Designing a minibinder for a Sutterellaceae acetyltransferase

The target is an acetyltransferase from Sutterellaceae.

Target sequence: MIICELKNNQRTDALVSELVDIWEDSVRATHSFLTHADIETIKLYVPHAIKAVPHLFVARENTGSIHGFLGISGQKIEMLFIATQYRGHGLGKKLIQETMSLYPITDVVVNEQNQQAIGFYEHMGFEVYDRSAIDEHGGTFPILFMRKP

Starting binder sequence: MLEELERELEEIIERSRGDPEKFYREFFRFFRRKMREALERGESPEKVDEIIDIFIRYRKRYLKLLDDSRDKRHLEAYLKQLLFGLN

This is the structural model for those sequences.
Amino acid sequence: MIICELKNNQRTDALVSELVDIWEDSVRATHSFLTHADIETIKLYVPHAIKAVPHLFVARENTGSIHGFLGISGQKIEMLFIATQYRGHGLGKKLIQETMSLYPITDVVVNEQNQQAIGFYEHMGFEVYDRSAIDEHGGTFPILFMRKP
Amino acid sequence: MLEELERELEEIIERSRGDPEKFYREFFRFFRRKMREALERGESPEKVDEIIDIFIRYRKRYLKLLDDSRDKRHLEAYLKQLLFGLN
């Protein structure tokens, strides 16, 4: 399993589609507060977000399969998704630790309802320092701002 | 069609001067509505990207009107909360 950064010209439609599949599989497994319609609506934006993130790292098997990815903008994690069958094997930790030698990572934003992600980032040393909960339609998706001291 | 989108976004900015909570409530609701409409219409990826780029441009315009770094941070994060569940 090798961690490598993909420059913008390496983010082909085929690669982006592979990452979107990882994103969808992960979100359907961990974000029960999202409806099917919510996920399908967000999915329209995910390819744009993957192509736009300044620094994209993938965990790639020697045969070419991608098992997870990490997107960074400035010092902030923008995205971190692990293929469902590879979760619990330390791949998220490995992605963060190997990229921190290149880009200091100090901040992440998580959905408050994603307790698994909150627990993961707390284990990695992040602490909640702010919260935003704006009620848009009678249901909210509150977010937590987390920072590594 | 895109001209109507830009006009409505301009109106949202104008109505929301000095009120960032109002801006991101109206902007977010409008974004969600447009993405849902695009999904229902089966819009091409290229068309979806065009719409998203316009929303990003107008978000950037509003961010320049804000003085407070907390308000900027909240607005930026709020528009992304639908994008990514984290591990």

All structures and binding outcomes here are computed predictions, not measurements.

1. Which way does affinity for the target move with L83I? Prediction: It stays about where it is. Leu83, in the binder's fourth helix, rests against target Tyr45, and isoleucine does the same. Both are hydrophobic and equal in size, so the position of the branch seems to matter little. The starting sequence remains the working design.

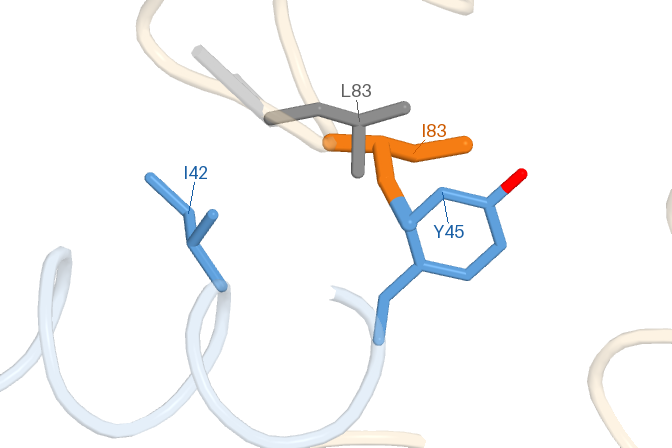
L83I beside target Ile42 and Tyr45, with the old side chain gray, the new one orange and target residues blue. Only one of the repeated predictions is pictured each time, with dashes for its possible hydrogen bonds; a bond that most other predictions lack is treated as absent in the text.

2. Assume L39N is introduced. Does binding drop, rise or stay level? Prediction: It stays level. Leu39, in the binder's second helix, touches target Glu40 and Leu44, while the polar asparagine keeps only Leu44. Elsewhere, binder Arg25 reaches target Gly138. A hydrophobic side chain appears to be optional at position 39. The replacement is not kept.

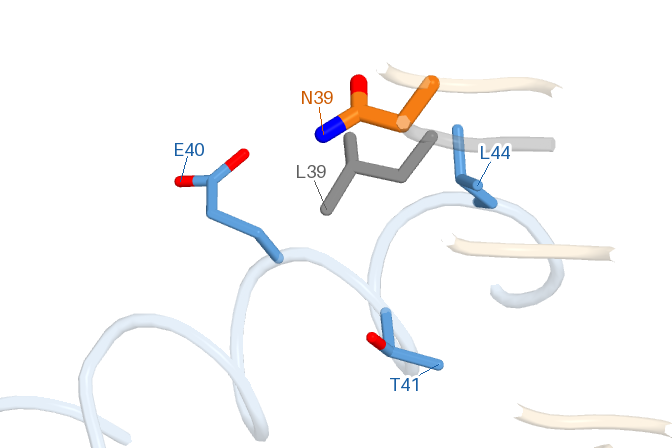
L39N with target Glu40, Thr41 and Leu44.

3. Identify the impact of Y78W on binding strength. Prediction: It is essentially unaffected. Tyr78, in the binder's fourth helix, lies against target Ile134 and hydrogen-bonds to its backbone. Tryptophan bonds to target Ser132 instead and spreads over Ile134, Thr140, Phe141 and Ile143. Binder His74 also gains a bond to that serine. The broader contact brings no clear advantage, and the working design keeps tyrosine.

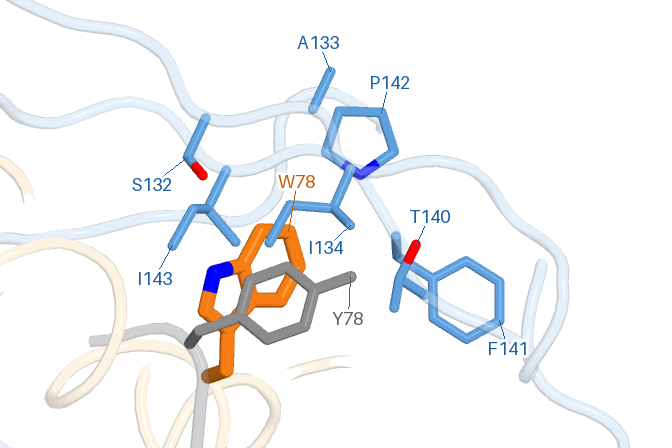
Y78W with target Ser132, Ile134, Thr140, Phe141 and Ile143.

4. If H74M is made, is the result a stronger or weaker binder? Prediction: Neither; it is comparable. His74, in the binder's fourth helix, hydrogen-bonds to target Asp130 and sits against Ser132 and Phe145. Methionine preserves the packing without the bond, and binder Gln81 slips off target Ile143. Filling this space may matter more than bonding to the aspartate. Histidine stays.

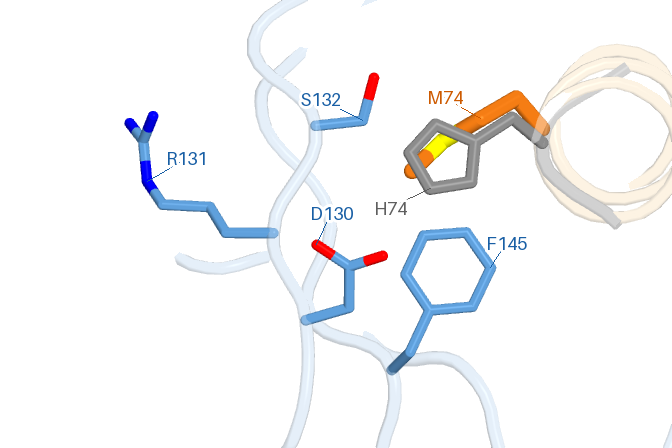
H74M with target Asp130, Ser132 and Phe145.

5. If you try I52W, what outcome for binding do you anticipate? Prediction: A decline. Ile52, in the binder's third helix, fits against target Tyr45 and His48. Tryptophan touches both too, but binder Asp49 loses its salt bridge to target Lys51, and binder Asp53 loses its hydrogen bond to target His48. Binder Lys80 also comes near the like charge of target Lys76. The bulky ring probably disturbs the fit, outweighing new contacts at target His137 and Thr140. The mutant is set aside.

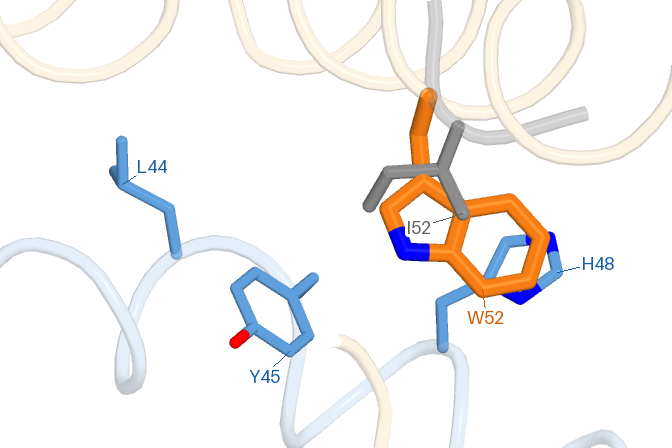
I52W with target Leu44, Tyr45 and His48.

6. In which direction does N87H move the affinity? Prediction: Upward. Asn87, the binder's C-terminal residue, only grazes target Leu80, Asn114 and Ala117. Histidine settles against target Met79 and Phe81, and binder His74 gains a hydrogen bond to target Ser132. A ring plausibly suits these nonpolar neighbors better than a small amide does. This mutant becomes the working design.

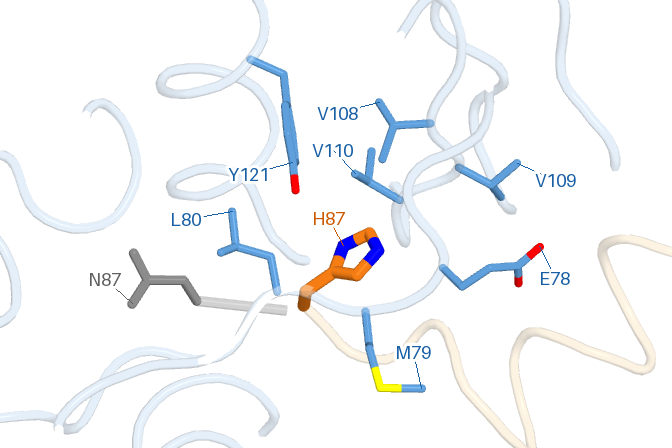
N87H, with the old binder laid onto the new pose, near target Glu78, Met79, Leu80, Val109 and Tyr121.

7. Suppose D49A is introduced. Does binding fall, rise or hold? Prediction: It falls sharply. Asp49, in the binder's third helix, leans on target His48 and forms a salt bridge with Lys51. Alanine has no charge and hardly reaches the histidine. Binder Phe31 also leaves target Tyr45, although binder Phe84 moves onto it. The charge pair looks like an important anchor, and the working design retains Asp49.

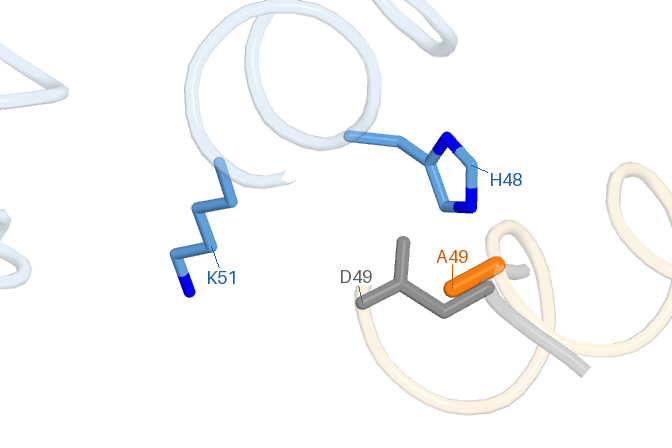
D49A with target His48 and Lys51.

8. What impact does M35I have on binding strength? Prediction: It decreases greatly. Met35, in the binder's second helix, lies across target Leu44 and Tyr45, whereas the shorter, branched isoleucine only brushes Thr41 and Leu44. Binder Phe31 and Val48 lose their target contacts, and the salt bridge from binder Asp49 breaks. Binder Ile56 and Phe84 reach target Tyr45 without making up the loss. Methionine's reach and flexibility probably let this whole patch fit together, and it stays.

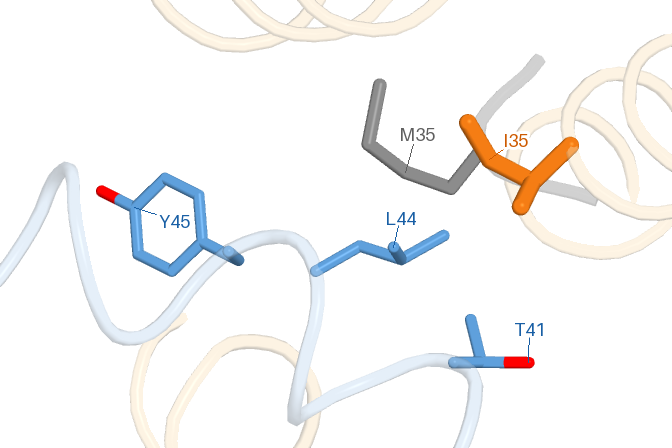
M35I with target Thr41, Leu44 and Tyr45.

9. Would you call the A77F mutant a stronger or weaker binder? Prediction: Weaker. Ala77, in the binder's fourth helix, nestles against target Val109 and Phe145. Phenylalanine keeps these and adds target Lys76, but the binder shifts its pose. Despite new contacts elsewhere, binder Tyr24 leaves target Ile134, and binder His74 and Tyr78 lose hydrogen bonds to target Ser132 and the Ile134 backbone, respectively. The site seems too tight for a ring, so alanine remains.

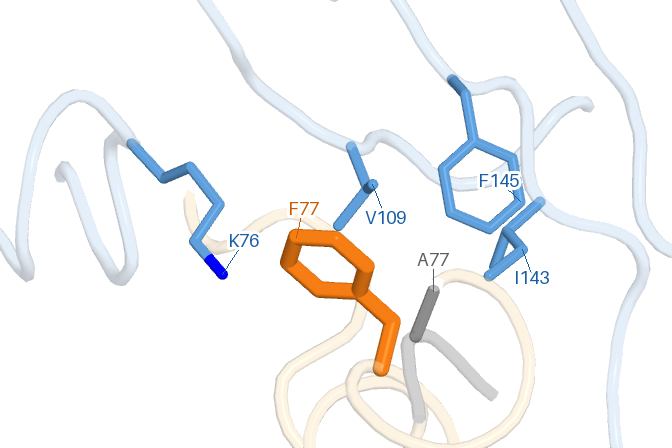
A77F with target Lys76, Val109, Ile143 and Phe145.

10. What do you expect for binding if you try F28L? Prediction: Essentially no change. Phe28, in the binder's second helix, has no lasting contact with the target, and leucine only skims target Glu136. Binder Met35 picks up target Thr41. Exchanging hydrophobic residues at the margin of the interface appears to cost little and gain little. The working design is unchanged.

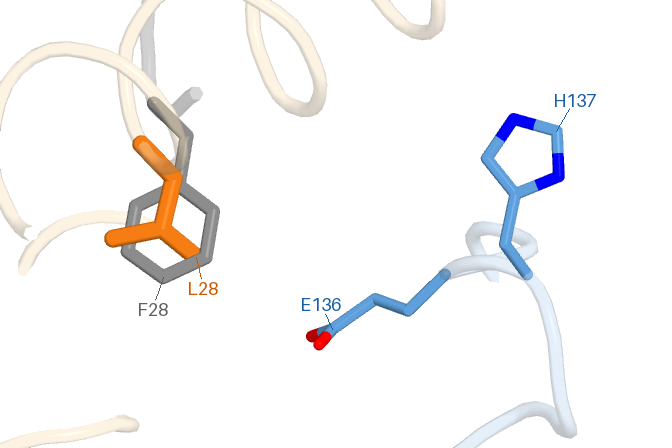
F28L with target Glu136 and His137.

11. Which way does affinity go with L86E? Prediction: Downward. In the working design, Leu86 of the binder's tail rests on target His31 and Leu34. Glutamate leaves them for target Val110 and finds no salt bridge. Trading hydrophobic packing for an unpaired charge is the likely cost. The replacement is dropped.

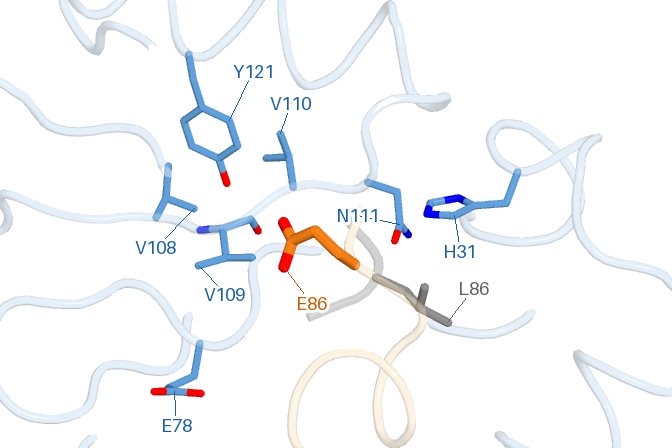
L86E with target His31, Glu78, Val110 and Asn111.

12. Assume Y78F is introduced. Does binding drop, rise or stay level? Prediction: It drops. Binder Tyr78 now contacts target Ser132, Ile134 and Ile143, and hydrogen-bonds to the backbone of Ile134 and Phe141. Phenylalanine, lacking the hydroxyl, loses those bonds and touches only Ile134 and Thr140. Binder His87 also trades target Phe81 for Ile77. Since tryptophan could hydrogen-bond and held level earlier, the site seems to favor a ring with a polar group. This mutant is not kept.

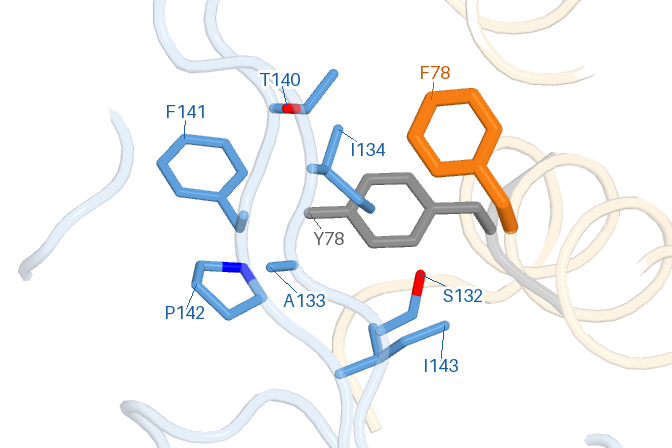
Y78F with target Ser132, Ile134, Thr140, Phe141 and Ile143.

13. Identify the effect of Q81E on binding strength. Prediction: It decreases. Gln81, in the binder's fourth helix, touches target Ile143, as does glutamate, while binder His87 loses target Phe81. The contacts alone explain little. Glutamate has nearly the same shape, so the penalty may come from placing a charge beside a nonpolar surface. Glutamine stays.

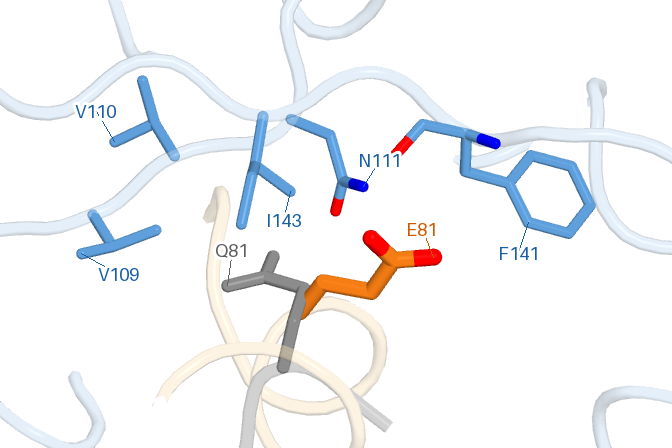
Q81E with target Val109, Asn111, Phe141 and Ile143.

14. If D53L is made, is the binder stronger or weaker? Prediction: Weaker. Asp53, in the binder's third helix, hydrogen-bonds to target His48, which leucine can only lean against. The salt bridge between binder Asp49 and target Lys51 also disappears, as does the contact of binder His87 with target Phe81. The neighboring aspartates seem to work as a unit that nonpolar contact cannot replace. The working design keeps both.

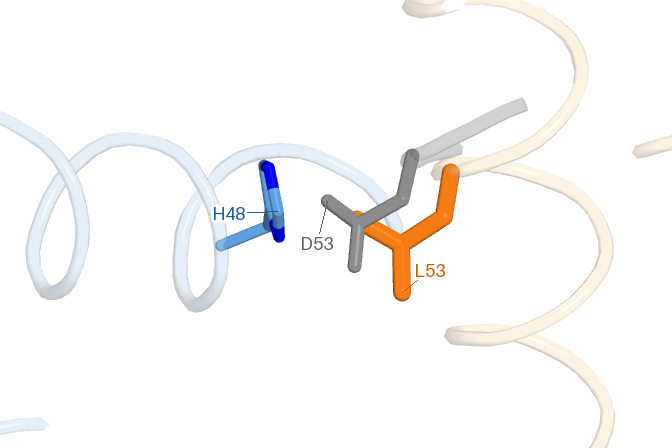
D53L with target His48.

15. If you try A38R, what do you anticipate for binding? Prediction: A steep decline. Ala38, in the binder's second helix, makes only glancing contact with target Leu44, and arginine finds no stable partner on the target. Elsewhere, binder Met35, Ile56 and Leu86 actually gain contacts, so the contacts do not explain this result. The replacement is discarded.

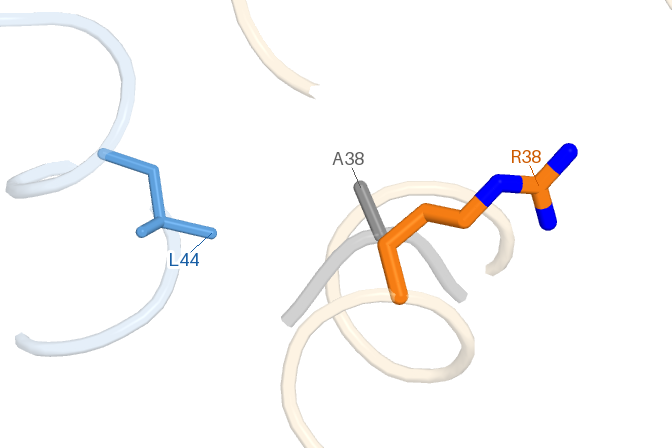
A38R with target Leu44.

16. Where does affinity move with F31M? Prediction: Downward. Phe31, in the binder's second helix, presses against target Tyr45. Methionine scarcely reaches that ring, and binder Val48 loses target Leu44. A broad, rigid aromatic face probably supports this patch better than a flexible chain does. Phenylalanine is retained.

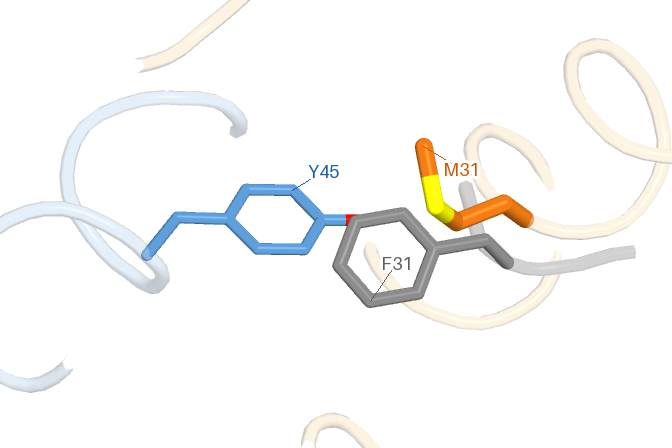
F31M with target Tyr45.

17. Suppose D49E is introduced. Does binding fall, rise or hold? Prediction: It falls. Glutamate keeps the charge of binder Asp49 but is one carbon longer. It hydrogen-bonds to target His48 instead of pairing with Lys51, and binder Asp53 loses its own bond to that histidine. New packing elsewhere does not compensate. Alanine also lost the salt bridge and fared worse still, which suggests that both charge and length count. Aspartate stays.

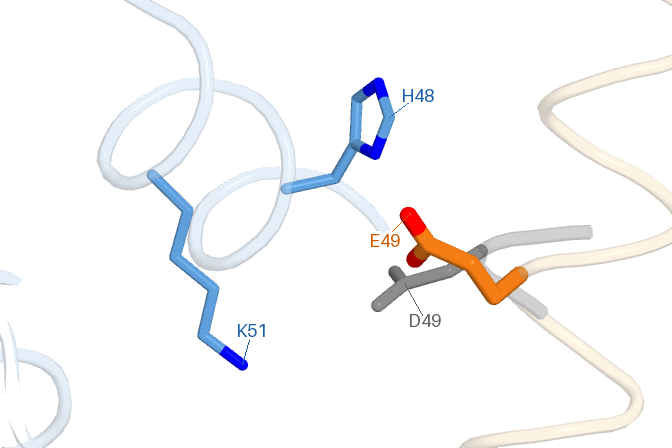
D49E with target His48 and Lys51.

18. What impact does L86Y have on binding strength? Prediction: It is about the same. Tyrosine keeps the contacts of binder Leu86 with target His31 and Leu34 and extends to Ile42 and Asn111. Binder His87 exchanges target Phe81 for Tyr121. Taken with the glutamate mutant, this suggests that position 86 needs an uncharged packing surface but gains little from extra bulk. The working design keeps leucine.

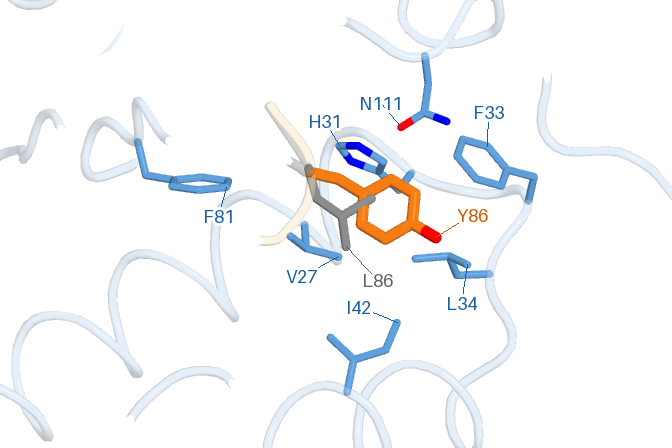
L86Y with target His31, Leu34, Ile42 and Asn111.

19. Would you call the Y78H mutant a stronger or weaker binder? Prediction: Stronger. Like binder Tyr78, histidine contacts target Ser132, Ile134 and Ile143, but it hydrogen-bonds to Ser132 rather than to the target's backbone. Binder Gln81 gains target Val109, while binder Arg73 leaves target Phe145. Tryptophan bonded to the same serine without benefit, though before N87H was present, so the advantage may lie in combining that bond with a compact ring. This mutant becomes the working design.

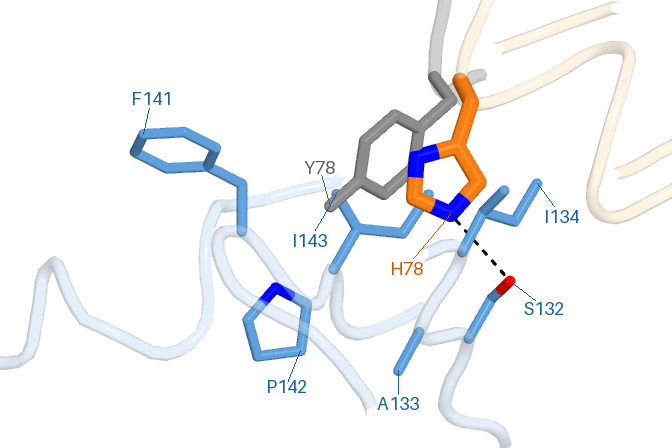
Y78H with target Ser132, Ile134, Phe141 and Ile143.

The best design carries N87H/Y78H. It is predicted to bind far better than the starting sequence, and its interface is modelled with confidence.

Final binder sequence: MLEELERELEEIIERSRGDPEKFYREFFRFFRRKMREALERGESPEKVDEIIDIFIRYRKRYLKLLDDSRDKRHLEAHLKQLLFGLH

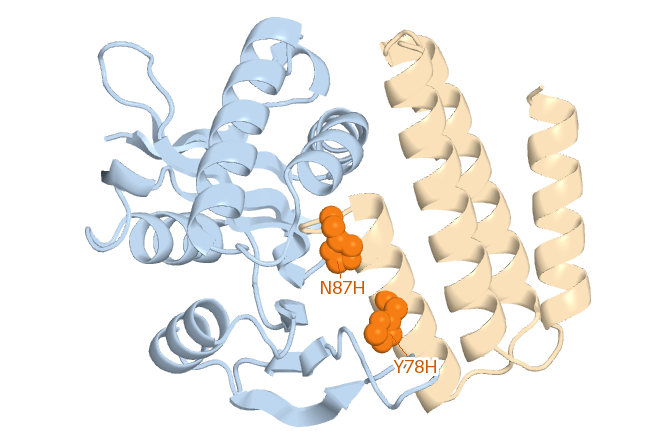
The final complex, with the target pale blue, the binder pale orange and the side chains that differ from the start as orange spheres.

Against the target helix bearing Leu44, Tyr45, His48 and Lys51, the predictions favor a closely fitted hydrophobic patch with acidic residues beside it. On the binder, that means an aromatic ring at 31, a long, flexible methionine at 35 and a moderately sized isoleucine at 52. Aspartates at 49 and 53 supply the salt bridge to target Lys51 and the hydrogen bond to target His48.

Against the target surface around Val109, Ser132, Ile134, Ile143 and Phe145, the predictions favor a small residue at binder position 77, a compact ring that can hydrogen-bond at 78 and a neutral side chain at 81. In the binder's tail, they favor leucine or tyrosine at 86 and histidine at 87, although His87 is not among the steady contacts in the final model. Binder positions 28, 39, 74 and 83 each tolerate the replacement tried.

The changes to avoid, according to the predictions, are bulky rings at binder positions 52 and 77, arginine at 38, negative charge at 81 or 86, and a purely nonpolar ring at 78. Even conservative replacements at 31, 35 and 49 are expected to weaken binding, so a similar side chain or an extra contact does not ensure a good fit.